The target was bacterial translation initiation factor IF-3.

Target sequence: MCFKVTRRSPAIRDRFRVNNRIRAPQVRLIDEEGAQLGIVALREALMLAEQRGLDLMEVAPNAVPPVCRIVDYGKFRYEQTKKDREARKNQKQAELKEVRLKPKTDDHDLEVKAKQARKFLLGGDKVKFTVRFRGREIFHPDIGREMLEQMAEELRDVATVEQKPLMEGRALSLLLAPNAKAKAQRDKQLAQAQRAAQAPGAGTPAAPAPSEPDDDLDDDEDIDDDTDDTDEEE

Starting minibinder: MIEKLRRLLEEVENSSEFRDERMRDEVAIAILLDYLEQVKDVEEKFKMVRITAGVIKSPEGRRELEEIRREVEELRRRREASQ

A model of the two together, with the target as the first chain:
Amino acid sequence: MCFKVTRRSPAIRDRFRVNNRIRAPQVRLIDEEGAQLGIVALREALMLAEQRGLDLMEVAPNAVPPVCRIVDYGKFRYEQTKKDREARKNQKQAELKEVRLKPKTDDHDLEVKAKQARKFLLGGDKVKFTVRFRGREIFHPDIGREMLEQMAEELRDVATVEQKPLMEGRALSLLLAPNAKAKAQRDKQLAQAQRAAQAPGAGTPAAPAPSEPDDDLDDDEDIDDDTDDTDEEE
Amino acid sequence: MIEKLRRLLEEVENSSEFRDERMRDEVAIAILLDYLEQVKDVEEKFKMVRITAGVIKSPEGRRELEEIRREVEELRRRREASQ
Repeated sequence: MCFKVTRRSPAIRDRFRVNNRIRAPQVRLIDEEGAQLGIVALREALMLAEQRGLDLMEVAPNAVPPVCRIVDYGKFRYEQTKKDREARKNQKQAELKEVRLKPKTDDHDLEVKAKQARKFLLGGDKVKFTVRFRGREIFHPDIGREMLEQMAEELRDVATVEQKPLMEGRALSLLLAPNAKAKAQRDKQLAQAQRAAQAPGAGTPAAPAPSEPDDDLDDDEDIDDDTDDTDEEE
Repeated sequence: MIEKLRRLLEEVENSSEFRDERMRDEVAIAILLDYLEQVKDVEEKFKMVRITAGVIKSPEGRRELEEIRREVEELRRRREASQ
């Protein structure tokens, strides 16, 4: 009885054309050490890779001629998978958080909202400030615009304005994205968490996971319960 | 040609498949060399070198790009000497 023991195919959808899947008659060739070998016929490139016990990979298919490199494709895939795994550990899911304001929001409440937005931006999230006007307030949009500009200025150290204040119906909105400084702080926090997860003898962090201490002002502001995120400008 | 070069270099720079900066630079340099062979105007060659410099990250890539820049400068000098 013969066993088909192996997986039916390592069914890998290769993202690169490799070896006999390369179709161009000529390629620009980079050898396994990174040396530029110039333009050669595909057959010569394939022969050279085979002589070295390696593979030919089409690394820039849109170039004319396509650029190919001699690599150990299995090692290349392994190293890319490893780097992708490391990048995913450093990356937190970015979300869009809405912080709602009113034209009559006082300075103390604005500080609370700014602190909340800063927390979201440092966590890698975008923040949408929305000022909703009711009644006669719609006739004085300047108040809301000035408020949004104040928030953008106060958060300039951690955010970039992605969308300037825009009126949509009865709501004026401002979109902020984390800047390079905020992204650097997030990456530092992820690296620290990764190091903690790799601590010897800890399969899982035992004590639990208060992923963050209870924020002392944060008793309730499900203000970002955003159900109508229709802004996909980018 | 400059726009086409810029677009290809952006594809290489933004590719998540090339997390190795040295390999990414190798590909960028290969693309540059193809464009330099197609263009005869020396000043356009310098523009292409400058655009490519904007995406090179590794010390090895910078060194190789500088060698290419010197070759273009030598070509300019020979052209001026023959006029």

Every structure and binding outcome here came from computation, and none was measured.

## Mutant 1: F18→I + L33→E

With F18→I + L33→E in place, the binder was predicted to fall far short of the starting design, which remained the parent sequence. The binder's F18, in a loop, had rested against target F16 and V59, while its L33, on helix 2, had leaned on target Q36. The mutant could not be placed reliably on the target. Losing the aromatic ring, making a nonpolar contact acidic, or both could have been responsible.

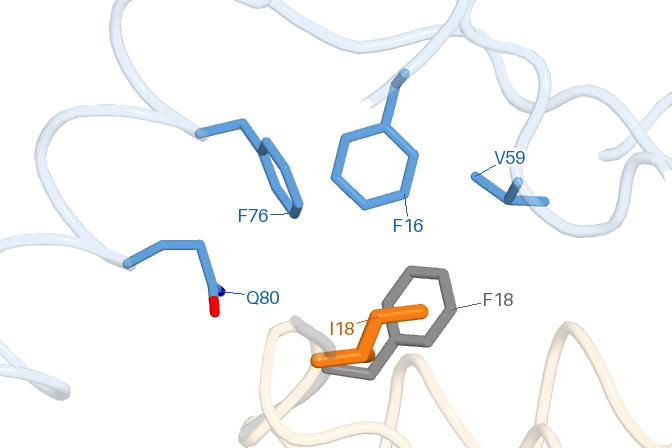
F18→I overlaid on the parent pose, with the old side chain gray, the new one orange, and target F16, V59, F76 and Q80 blue. Here and below, any dashes link polar atoms that lie close in one sampled model; some don't hold up in repeat predictions, and the text doesn't count them.

## Mutant 2: R22→M + E67→Q

The R22→M + E67→Q variant was modelled as a stronger binder than the parent sequence, and both swaps were carried forward. Each removed a charge from the binder, one on helix 2 and the other on helix 4. Neither position touched the target consistently before or after, so the contacts did not explain the gain, and neither swap could take the credit alone.

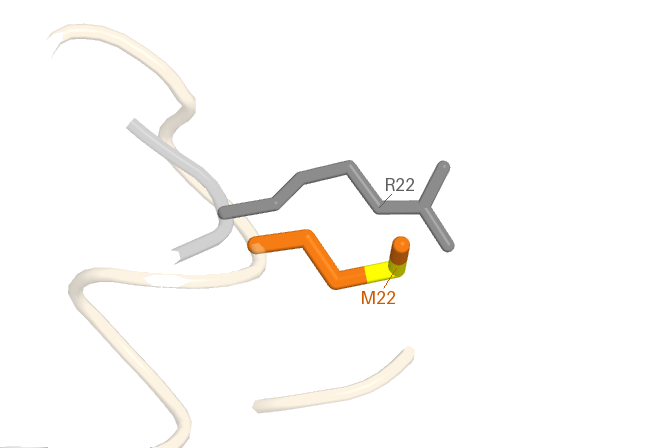
R22→M, with no target residue near enough to be drawn.

## Mutant 3: R19→K + D34→V

R19→K + D34→V was expected to weaken binding severely and was dropped. In the binder's loop, R19 had lain against target K83 and formed a salt bridge with target D84. On helix 2, binder D34 had nestled against target R28 and paired with its charge. Lysine kept the positive charge in a different shape, whereas valine offered no polar group. No dependable complex emerged, and either swap might have been the cause.

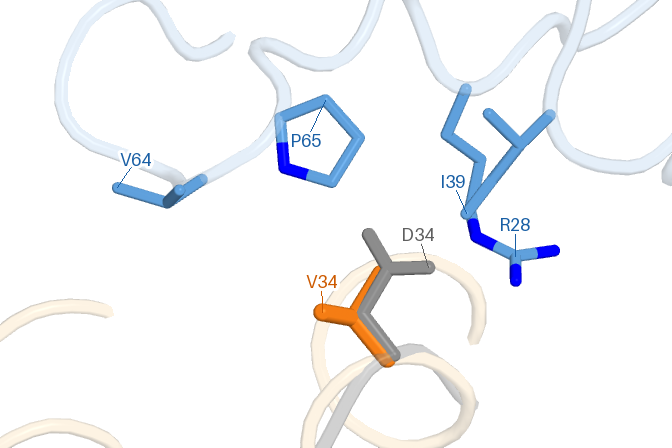
D34→V overlaid on the parent pose, near target R28, I39, V64 and P65.

## Mutant 4: A30→L

With A30→L in place, predicted binding fell far below that of the parent sequence, so alanine stayed. This helix 2 residue of the binder had been tucked against target R28, I30 and V67, with a backbone hydrogen bond to R28. The mutant found no convincing fit. Most likely the space suited a methyl group, and leucine was too bulky to let the helix sit close.

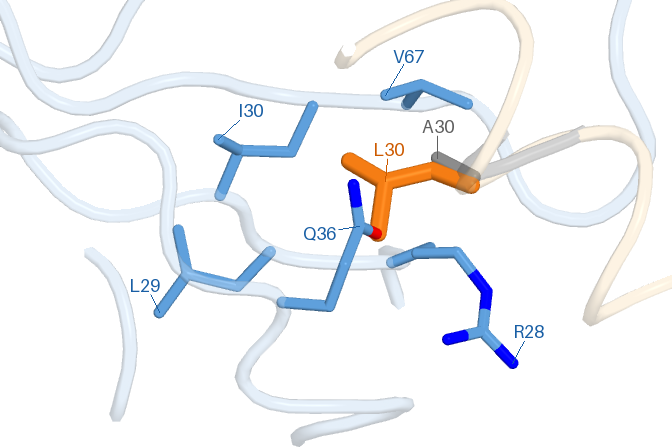
A30→L overlaid on the parent pose, among target R28, I30, Q36 and V67.

## Mutant 5: M23→G + D34→A

The M23→G + D34→A variant was computed to be a much weaker binder than the parent sequence and was set aside. Binder M23, on helix 2, had lain across target R69 and F76. Glycine removed that side chain and may also have loosened the helix, while alanine at binder position 34 left no polar partner for target R28. The mutant's placement was uncertain, and the two effects could not be separated.

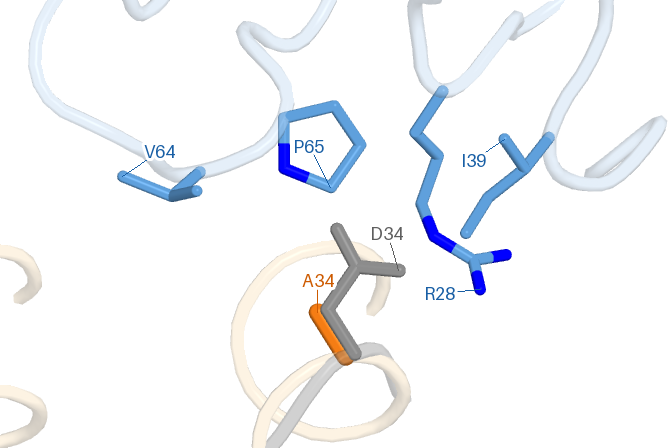
D34→A overlaid on the parent pose, beside target R28, I39, V64 and P65.

## Mutant 6: L8→W + D34→Y

L8→W + D34→Y was expected to reduce binding sharply, and the parent sequence stood. Binder L8, on helix 1, had touched the target loop at N62 and A63, and binder D34 had faced target R28. Both swaps put large aromatic rings where smaller side chains had fitted. Crowding at either site was plausible, though there was no trustworthy bound structure to show it.

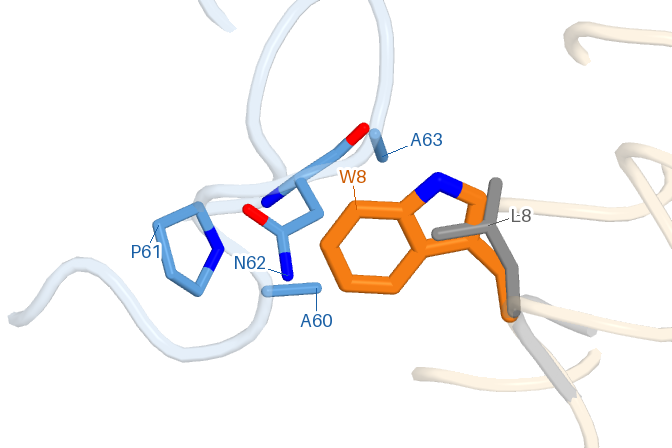
L8→W overlaid on the parent pose, next to target A60, P61, N62 and A63.

## Mutant 7: L33→Q

With L33→Q alone, the binder was predicted to underperform the parent sequence by a wide margin, and leucine was retained. Its contact had been with target Q36, and the mutant had no well-defined position on the target. Together with the earlier glutamate, which had come with a second swap, this suggested that binder position 33 needed a nonpolar surface, even opposite a polar residue.

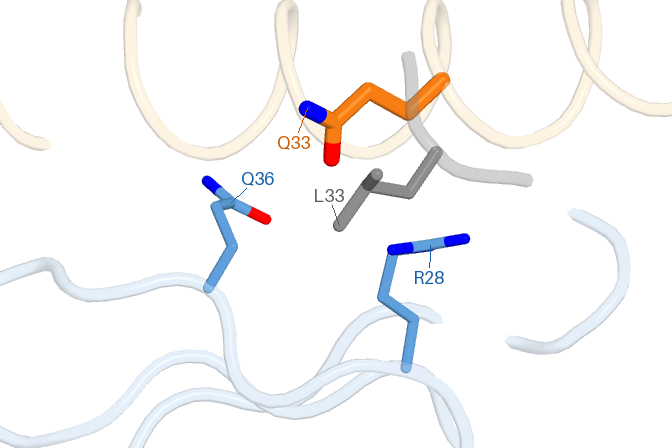
L33→Q with target R28 and Q36.

## Mutant 8: E26→Y

The E26→Y variant was modelled as a far weaker binder than the parent sequence and was discarded. Binder E26, on helix 2, had done several jobs: it fitted against target I30 and G34, made a backbone hydrogen bond with target Q36, and formed a salt bridge with target R69. With tyrosine, no clear binding arrangement emerged. Losing the negative charge probably mattered, and the ring may have been hard to accommodate.

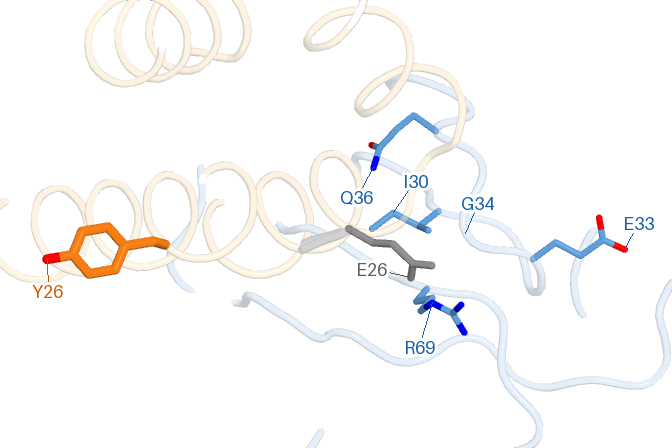
E26→Y overlaid on the parent pose, near target I30, G34, Q36 and R69.

## Mutant 9: L8→I + E37→R

L8→I + E37→R was expected to weaken binding greatly, and neither swap was kept. Binder E37, on helix 2, had formed a salt bridge with target R28, so arginine there might have turned attraction into repulsion. But isoleucine also reshaped the binder side chain that had met target N62 and A63. The resulting complex was too uncertain to interpret, and neither swap was tested alone.

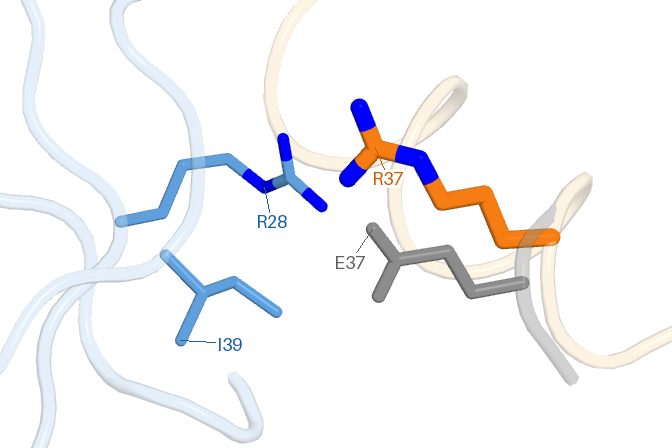
E37→R with target R28 and I39.

## Mutant 10: E26→H

With E26→H in place, the binder trailed the parent sequence badly in predicted binding, so glutamate stayed. Histidine was smaller than tyrosine and could form hydrogen bonds, yet it too gave no reliable fit. Neither ring offered a negative charge to target R69, which supported the idea that the salt bridge from binder E26 mattered.

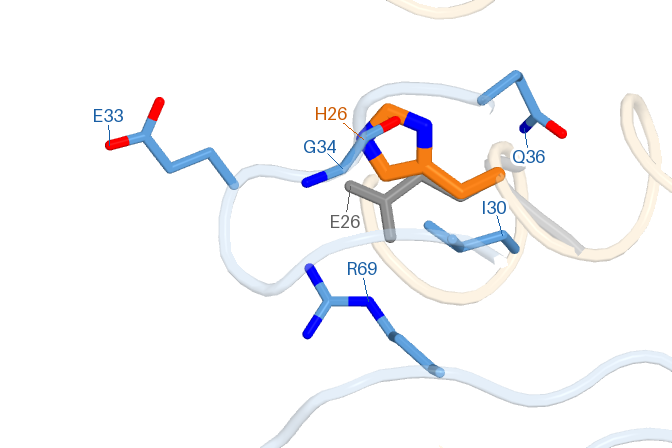
E26→H overlaid on the parent pose, beside target I30, G34, Q36 and R69.

## Mutant 11: F18→Y

The F18→Y variant was predicted to be a stronger binder and became the parent sequence. Tyrosine preserved the binder loop's ring contacts with target F16 and V59. It added a hydrogen bond to the backbone of V59, along with a backbone hydrogen bond to target K83. Binder R19 also came close to the like charge of target R69. The likely reading was that an intact ring plus new hydrogen bonding outweighed any repulsion.

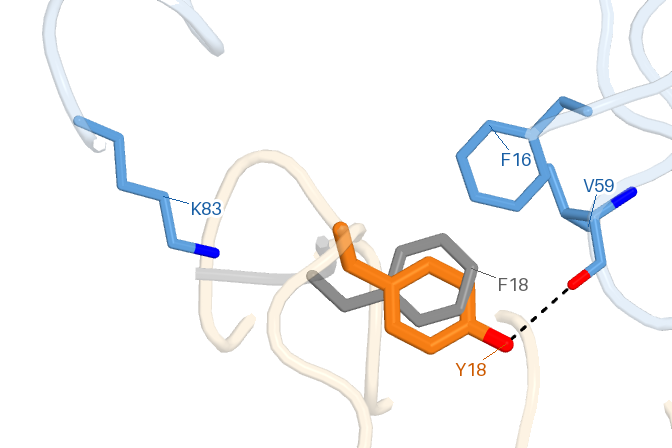
F18→Y with target F16, V59 and K83.

## Mutant 12: E26→K

E26→K was expected to cost a great deal of binding and was not adopted. Where the binder's glutamate had paired with target R69, lysine brought a positive charge, and the mutant could not be positioned with any certainty. Tyrosine, histidine and lysine had now all fared poorly, which pointed to a need for glutamate's charge, its shape, or both.

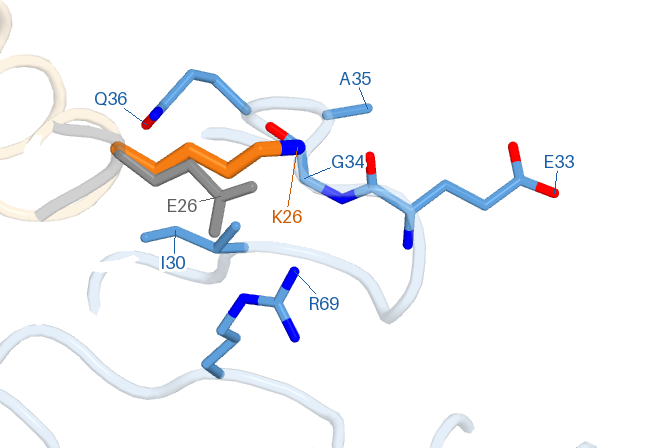
E26→K overlaid on the parent pose, among target I30, E33, G34, Q36 and R69.

## Mutant 13: D34→N

With D34→N in place, the binder was predicted to outbind the parent sequence by a wide margin, and the swap was carried forward. Binder D34 had sat against target R28 and P65, with a salt bridge to R28. Asparagine kept both neighbours, exchanged the salt bridge for a hydrogen bond, and gained hydrogen bonds to the target backbone at V64 and P65. Binder L33 also settled against target R28.

Why might giving up a salt bridge have helped? Asparagine brought nearly the same shape, but its amide could donate hydrogen bonds to backbone carbonyls, which a carboxylate could not. Valine, alanine and tyrosine, each tried alongside another swap, had all lacked that compact amide.

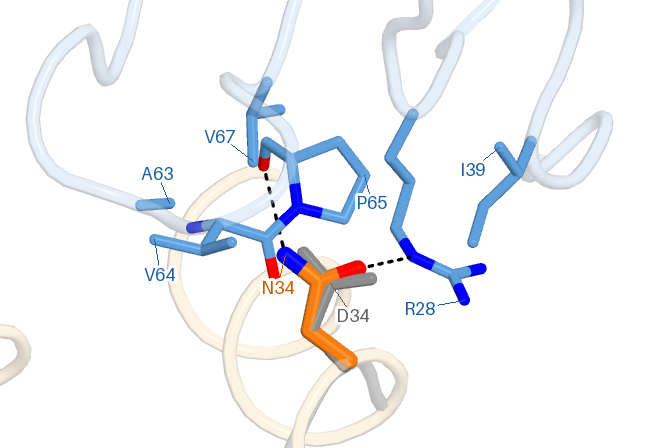
D34→N with target R28, A63, V64, P65 and V67.

## Mutant 14: K4→R + R19→F

The K4→R + R19→F variant was computed to bind far more weakly than the parent sequence and was dropped. Binder K4, on helix 1, had made no lasting target contact. Binder R19 by now lay against target F76, near target R69. Phenylalanine might have relieved that charge repulsion, yet no credible complex formed. Suspicion fell on the loop swap, although this pair alone could not establish that.

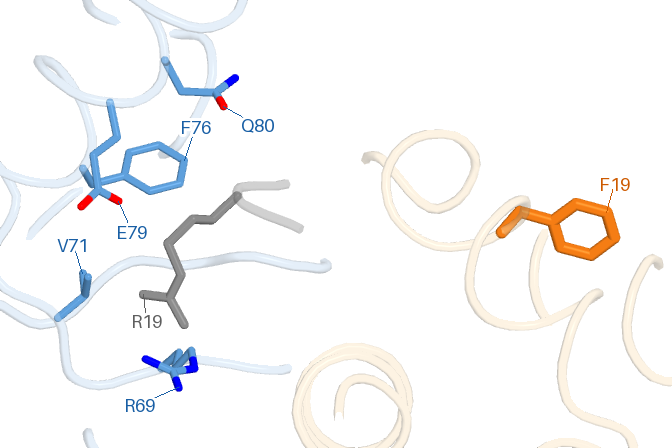
R19→F overlaid on the parent pose, near target R69, F76, E79 and Q80.

## Mutant 15: R19→F + I29→V

R19→F + I29→V was expected to weaken binding drastically, leaving the parent sequence unchanged. Besides replacing the arginine next to target F76, it shortened binder I29, which had reached from helix 2 to target Q36. Again the binder's placement was unresolved. The shared swap suggested that the loop tolerated phenylalanine poorly at position 19, though valine could have contributed.

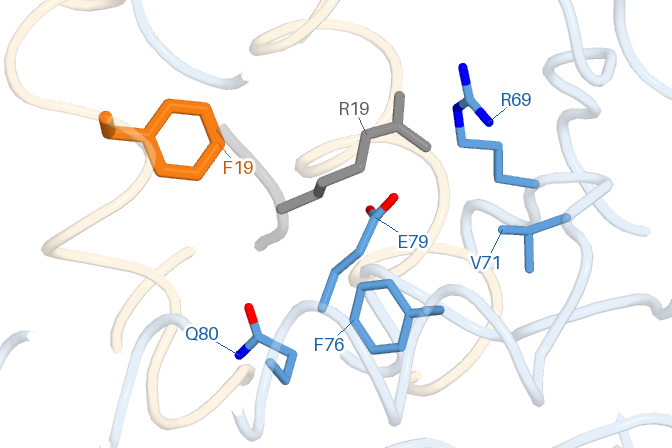
R19→F overlaid on the parent pose, with target R69, V71, F76, E79 and Q80.

## Mutant 16: E37→D

With E37→D in place, the binder roughly matched the parent sequence in predicted binding, and the swap was not kept. Aspartate, one carbon shorter, still formed the salt bridge with target R28. Charge therefore seemed to matter more than reach at binder position 37, consistent with the poor showing of the pair that had included arginine there.

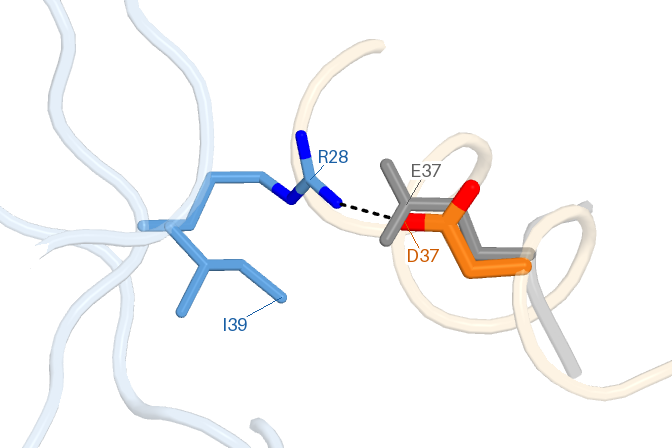
E37→D with target R28 and I39.

## Mutant 17: K4→R

K4→R was expected to leave binding about as it was, and the parent sequence stood. The binder's lysine had lacked a stable partner on the target, and arginine only grazed target N62 and V64. Because this swap was neutral alone, R19→F became the likely cause of the loss in mutant 14.

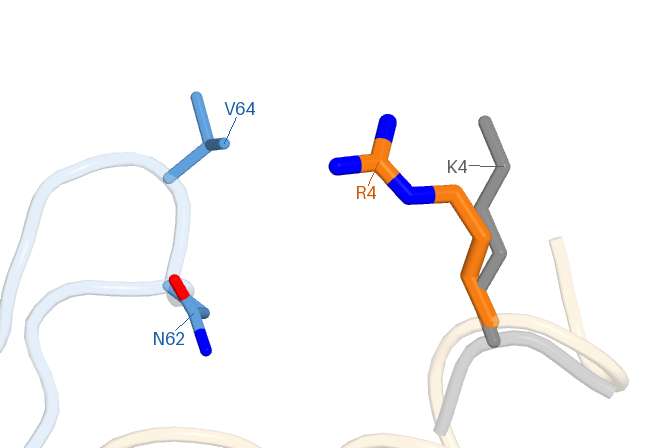
K4→R with target N62 and V64.

## What the target asked of a binder

The best design overall was mutant 13, which carried F18→Y + R22→M + D34→N + E67→Q. It was predicted to bind far better than the starting design, with a confidently modelled interface.

Final sequence: MIEKLRRLLEEVENSSEYRDEMMRDEVAIAILLNYLEQVKDVEEKFKMVRITAGVIKSPEGRRELEQIRREVEELRRRREASQ

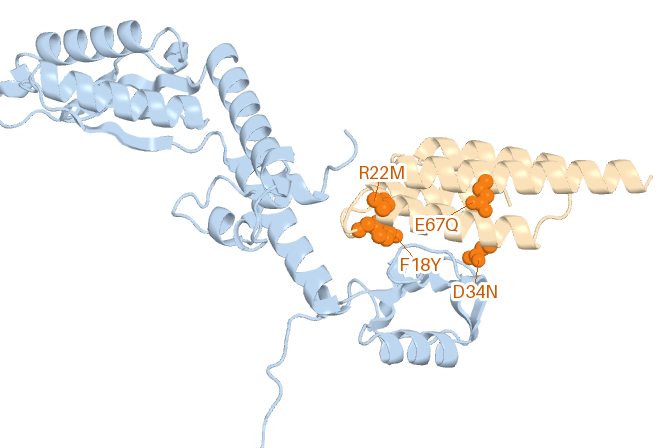
The whole final complex, with the target pale blue, the binder pale orange, and side chains that differ from the start as orange spheres.

The predictions favored a binder whose helix 2 lay close against the target's strands. Along that helix, they preferred glutamate at 26 for target R69, a small alanine at 30 against target R28, I30 and V67, and nonpolar leucine at 33. Asparagine at 34 bonded to both target R28 and the neighbouring target loop's backbone, while either acid served at 37 opposite R28.

In the binder's loop, they favored tyrosine at 18, for ring contact with target F16 and V59 plus hydrogen bonding, and probably arginine at 19, for reasons the contacts left unclear. Binder L8, M23 and I29 supplied further packing but were changed only in pairs, so their individual importance remained open.

Above all, the predictions argued against bulk at binder position 30, a ring or positive charge at 26, and a polar side chain at 33. With less certainty, they also disfavored phenylalanine at 19, a nonpolar or bulky residue at 34, and a positive charge at 37.